Designing a helical minibinder against a winged helix-turn-helix regulator

A surface that mixes hydrocarbon with charge sets a binder two tasks: to cover the nonpolar groups, and to find partners for any charges it cuts off from water. The site considered here, on a winged helix-turn-helix transcriptional regulator from Pseudomonadota, places leucines, alanines and a tryptophan among arginines and glutamates. All structures and binding effects described are computed estimates, and only experiment could confirm them.

Target sequence: MAPPKPFYDAGDYPVGESIGFLVRQLKMSLTRCVDSAMACHGLTDAQWGPLLLIARGRACTAAALAQALELDAGAMTRTLDRLQAKGLIRRTRSRDDRRVWTLELTPAGERAAAQVPAGLAHANNVHLAGFERREFEQLRAYLVRMIDNGRRERAAAETAAGTGTAAGPSRGRPGPERRS

Starting binder, with 76 residues and three helices: DDAWDQVLAYFILDRIMDRHERRFDDDDLRGDPEYRRNRRTFFDFYDRMQDDALRGDFDAFDRDFDAFLDWLRSIR

Each round alters the incumbent, the best design so far, and is judged against it.

Round 1. With Asp5Glu and Asp47Leu, the design is predicted to bind far more weakly. In the incumbent, Asp5 forms a salt bridge with target Arg56, and Asp47 pairs with target Arg151 and Arg154. Leucine cannot make such bridges, a plausible cost, but the variant has no reliably modelled position on the target, and neither change can be blamed alone.

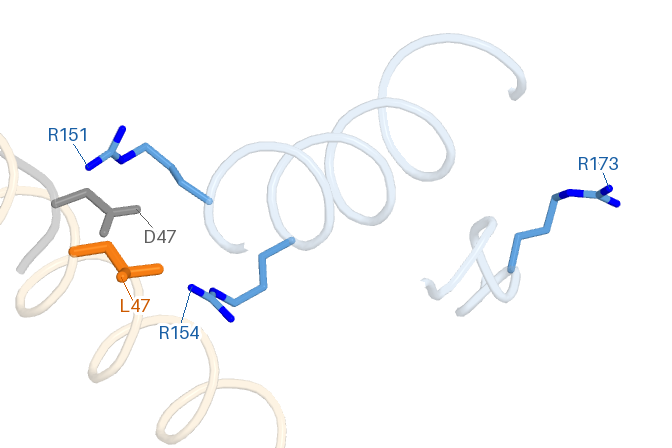
Asp47Leu beside target Arg151, Arg154 and Arg173, with the old side chain gray, the new one orange and target residues blue. Dashes in these pictures mark polar contacts in a single prediction; the text goes by what most predictions agree on, which may be fewer bonds.

Round 2. Val7Ala, in helix 1, makes predicted binding stronger and is carried forward. Valine lies against target Leu52, Pro117 and Leu120, whereas alanine keeps the first two. The binder shifts, bringing its Tyr10 onto target Leu120 and its Ala3 onto Pro117, while its Arg15 leaves target Leu69 to pair with target Asp35. The smaller side chain seems to let the helix settle more favorably.

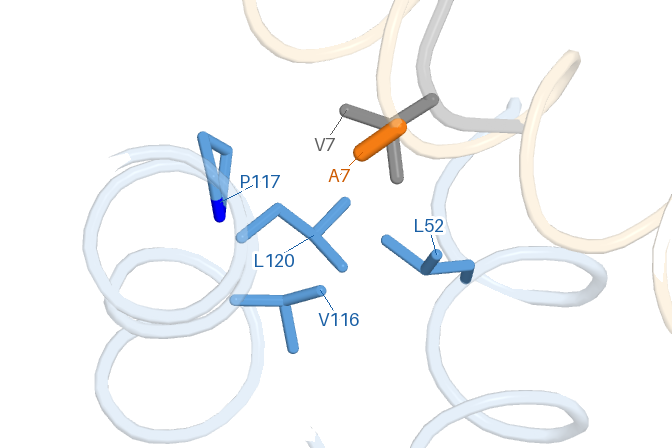
Val7Ala with target Leu52, Val116, Pro117 and Leu120.

Round 3. Asp25Glu and Asp62Glu leave predicted binding about the same, and the incumbent stays. Binder loop residue 25 loses a salt bridge to target Arg179, while residue 62, in helix 3, grazes target Arg56 instead of Arg58. Both keep their charge, and the lost bridge appears to be worth little.

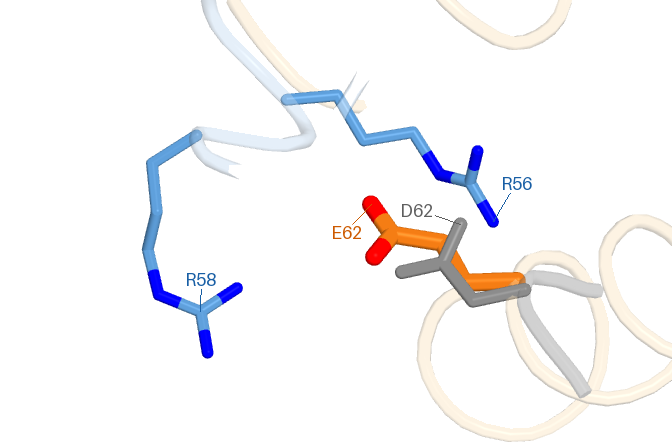
Asp62Glu with target Arg56 and Arg58.

Round 4. The variant carrying Asp18Asn and Arg39Trp is expected to be a weaker binder. Binder residue 18 is marginal to the interface in either form, but Arg39 pairs with target Glu158, and tryptophan finds no lasting partner. That loss may outweigh the salt bridges gained elsewhere as the binder shifts, although the two changes are not separated.

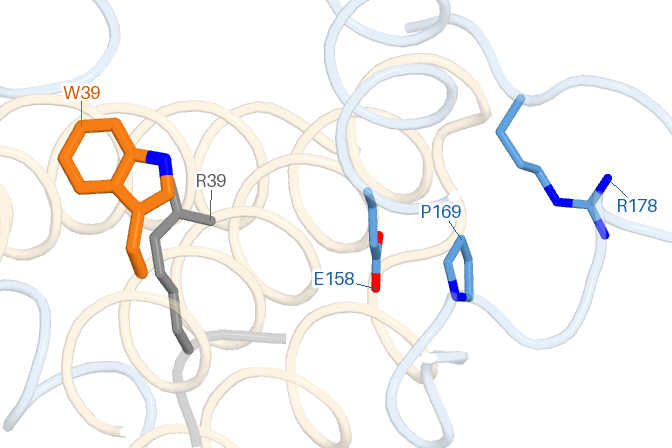
Arg39Trp with target Glu158, Pro169 and Arg178.

Round 5. After Ala7Tyr and Phe11Leu, predicted binding is far weaker. The incumbent's Ala7 meets target Leu52 and Pro117, and its Phe11 spans target Trp48, Gly49, Leu53 and Leu69. The variant yields no dependable model of the complex. Crowding by tyrosine, loss of the phenyl ring, or both could be responsible.

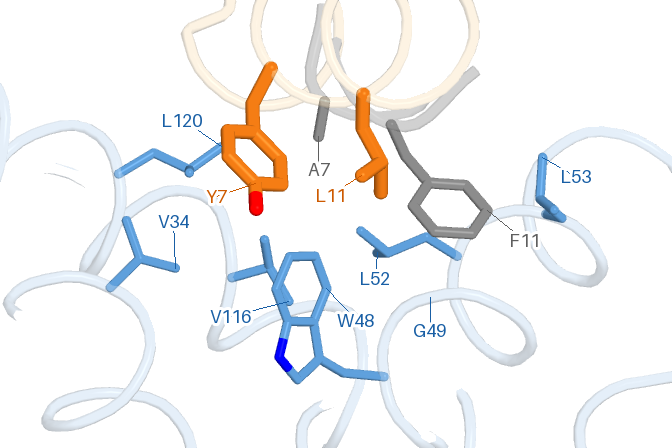
Ala7Tyr and Phe11Leu with target Trp48, Gly49, Leu52, Leu53 and Leu120.

Round 6. Ala7Leu gives a design predicted to bind more weakly. Leucine adds target Val116 and Leu120 to alanine's contacts, but the binder moves, and its Tyr10 loses target Trp48 and Leu120. As with valine, bulk at position 7 apparently buys local contact at a neighbor's expense.

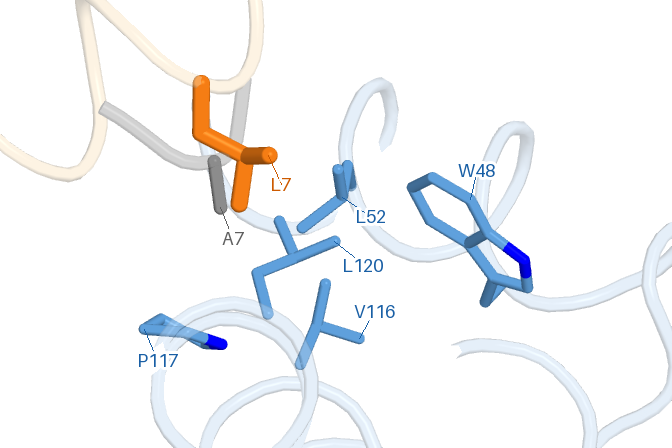
Ala7Leu with target Trp48, Leu52, Val116, Pro117 and Leu120.

Round 7. Arg30Met with Arg40Gln makes little difference to predicted binding, and neither is kept. Methionine removes a positive charge near target Arg171, and glutamine rests more fully against target Glu158. These apparent gains may be offset as the binder shifts, its Ala7 leaving target Pro117 and its Ile16 leaving target Leu53.

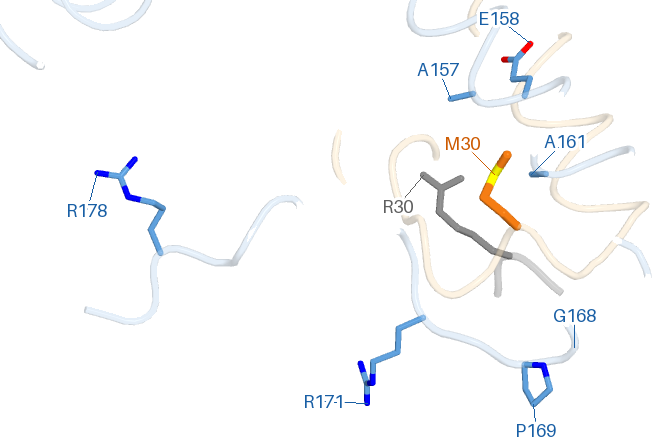
Arg30Met with target Glu158, Ala161, Arg171 and Arg178.

Round 8. Bearing Tyr46His and Asp62Phe, the design is predicted to bind more tightly and becomes the incumbent. Binder residue 46 has no persistent target contact in either form. Phenylalanine lies against target Arg58, which aspartate only brushes, and binder Asp51 gains a salt bridge to target Arg151. Aromatic rings suit arginine's flat, cationic end, which offers an explanation, but the credit belongs to the pair.

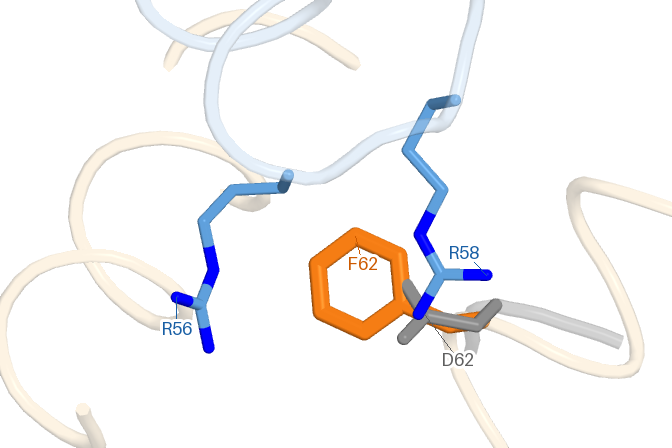
Asp62Phe with target Arg56 and Arg58.

Round 9. Trp4Leu leaves predicted binding essentially unchanged, so the incumbent stands. Tryptophan covers target Ala55, Arg56, Ala113 and Ala114; leucine, with a shift of the binder, meets Arg56 and Pro117. The large indole ring seems dispensable here.

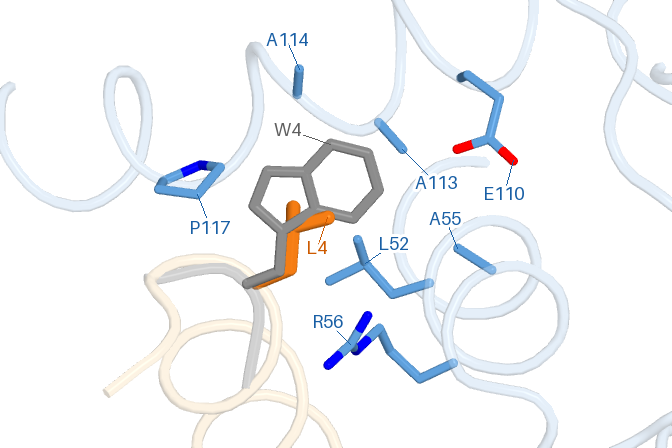
Trp4Leu with target Ala55, Arg56, Ala113, Ala114 and Pro117.

Round 10. With Trp4Met and Asp47Glu, the design is expected to bind about as well as the incumbent and is set aside. Methionine reaches target Arg56, Ala113 and Pro117, again suggesting tolerance at position 4. Glutamate preserves the bridge to target Arg154. Contact with Arg151 is lost, as is binder Arg39's bridge to target Glu158, without evident net cost.

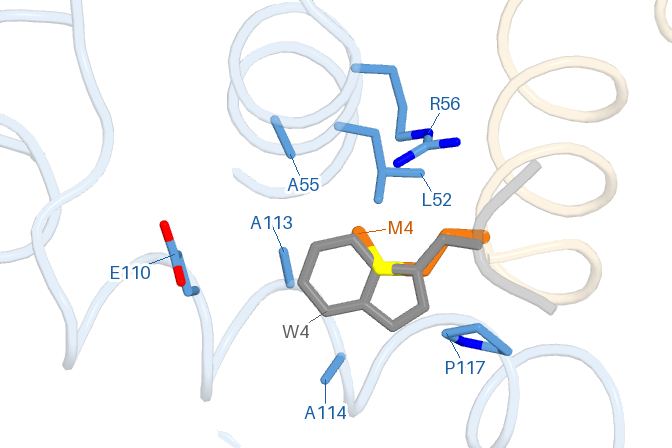
Trp4Met with target Arg56, Ala113, Ala114 and Pro117.

Round 11. His20Tyr and Arg76Gln bring no appreciable change in predicted binding and are not retained. Either ring at binder position 20 rests on target Glu70, with its hydrogen bond moving from the target backbone at Ala68 to Gln67. The binder's terminal residue gives up only a glancing contact with Gln67.

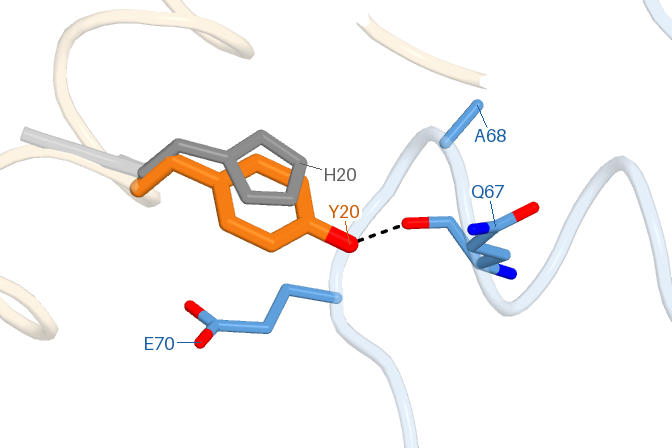
His20Tyr with target Gln67, Ala68 and Glu70.

Round 12. His20Tyr alone is predicted to bind much like the incumbent, which keeps its histidine. The same exchange of backbone partners occurs, suggesting that the two hydrogen bonds are of similar value and that Arg76Gln masks no benefit in the previous round.

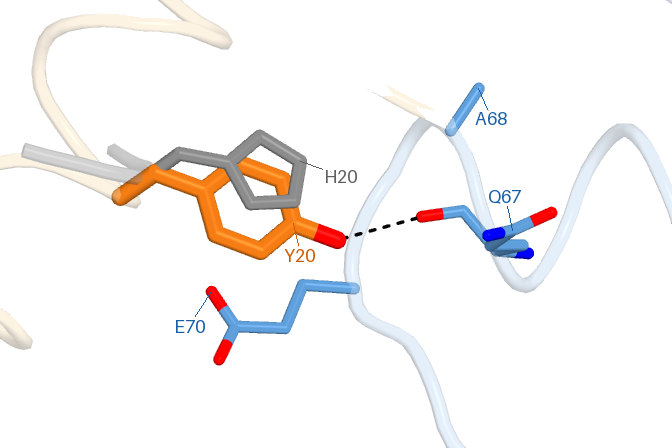
His20Tyr beside target Gln67, Ala68 and Glu70.

Round 13. Under Ile16Val and Phe43Tyr, predicted binding holds level, and the incumbent remains. Isoleucine sits against target Leu53, Ala68 and Leu69, while the shorter valine only skims the last two. Both rings at binder position 43 lie on target Arg154. The contacts do not explain why the thinner packing goes unpenalized.

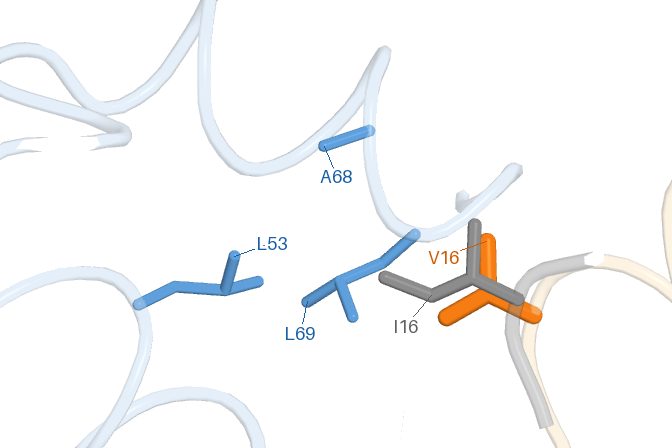
Ile16Val with target Leu53, Ala68 and Leu69.

Round 14. Changing the binder by Arg39Phe and Leu69Ala makes predicted binding weaker. Residue 39 loses its bridge to target Glu158, although binder Arg40 takes up that pairing. In helix 3, alanine gives up leucine's contact with target Ala68 and a backbone hydrogen bond to target Gln67, and binder His20 loses its bond to Ala68. Either change could account for the decline.

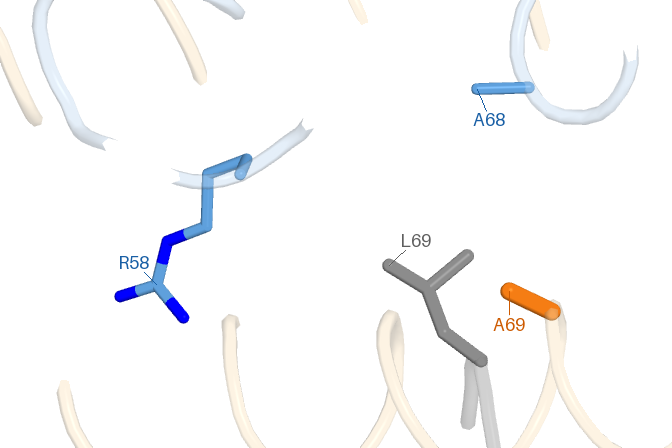
Binder Leu69Ala with target Arg58 and Ala68.

Round 15. Trp4Leu together with Leu13Met is expected to give a stronger binder, and both are carried forward. Leu4 again meets target Arg56 and Pro117, while binder residue 13 makes no sustained target contact before or after. Since Trp4Leu alone is neutral in round 9, the gain seems to need Met13, by itself or in concert with Leu4. The interface contacts do not reveal why.

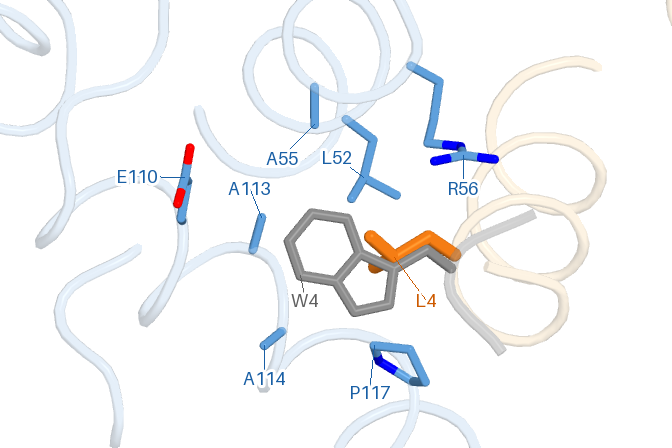
Trp4Leu beside target Ala55, Arg56, Ala113, Ala114 and Pro117.

Round 16. Arg30Lys and Leu54Met leave predicted binding much as it is and are not adopted. Lysine comes just within reach of target Arg173, methionine makes fuller contact than leucine with target Val144, and binder Asp47 gains a bridge to target Arg151. These additions appear to bring little net benefit.

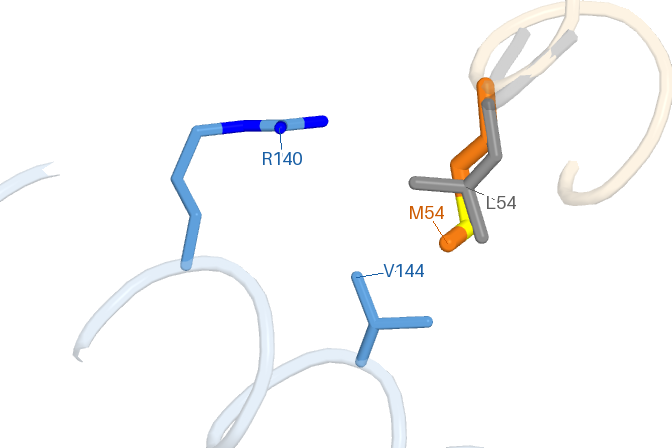
Leu54Met with target Arg140 and Val144.

The best design is that of round 15, which carries Trp4Leu, Val7Ala, Leu13Met, Tyr46His and Asp62Phe. It is predicted to bind far more tightly than the starting design, with a confidently modelled interface.

Final sequence: DDALDQALAYFIMDRIMDRHERRFDDDDLRGDPEYRRNRRTFFDFHDRMQDDALRGDFDAFFRDFDAFLDWLRSIR

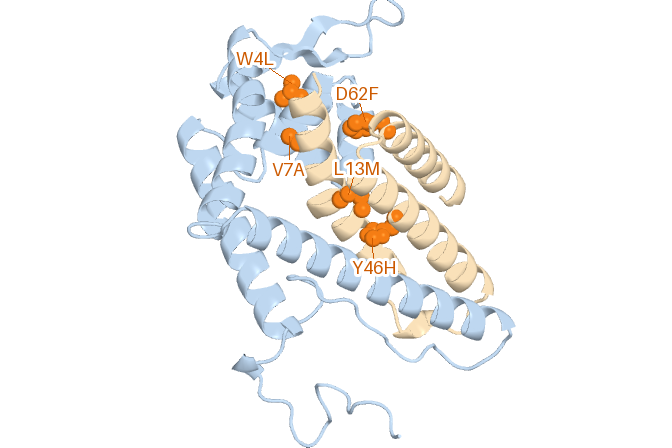
The final complex, with the target pale blue, the binder pale orange and side chains that differ from the start as orange spheres.

The predictions favor a nonpolar face on helix 1, where binder Leu8, Tyr10, Phe11 and Ile16 cover target Trp48, Leu52, Leu53, Leu69 and Leu120. Binder position 7 does best as alanine, while position 4 accepts leucine, methionine or tryptophan, and position 20 accepts histidine or tyrosine for bonding to the target backbone. Met13 is favored alongside Leu4, and Phe62, against target Arg58, alongside His46.

Around that face, the models favor complementary charge: binder aspartates 5, 14, 47, 51 and 66 meet target Arg56, Lys27, Arg154, Arg151 and Arg58 respectively, and binder Arg39 meets target Glu158. The clearest thing to avoid is bulk at position 7. On the less certain evidence of paired changes, the predictions also discourage an aromatic ring at binder position 39, leucine at 11 or 47, and alanine at 69.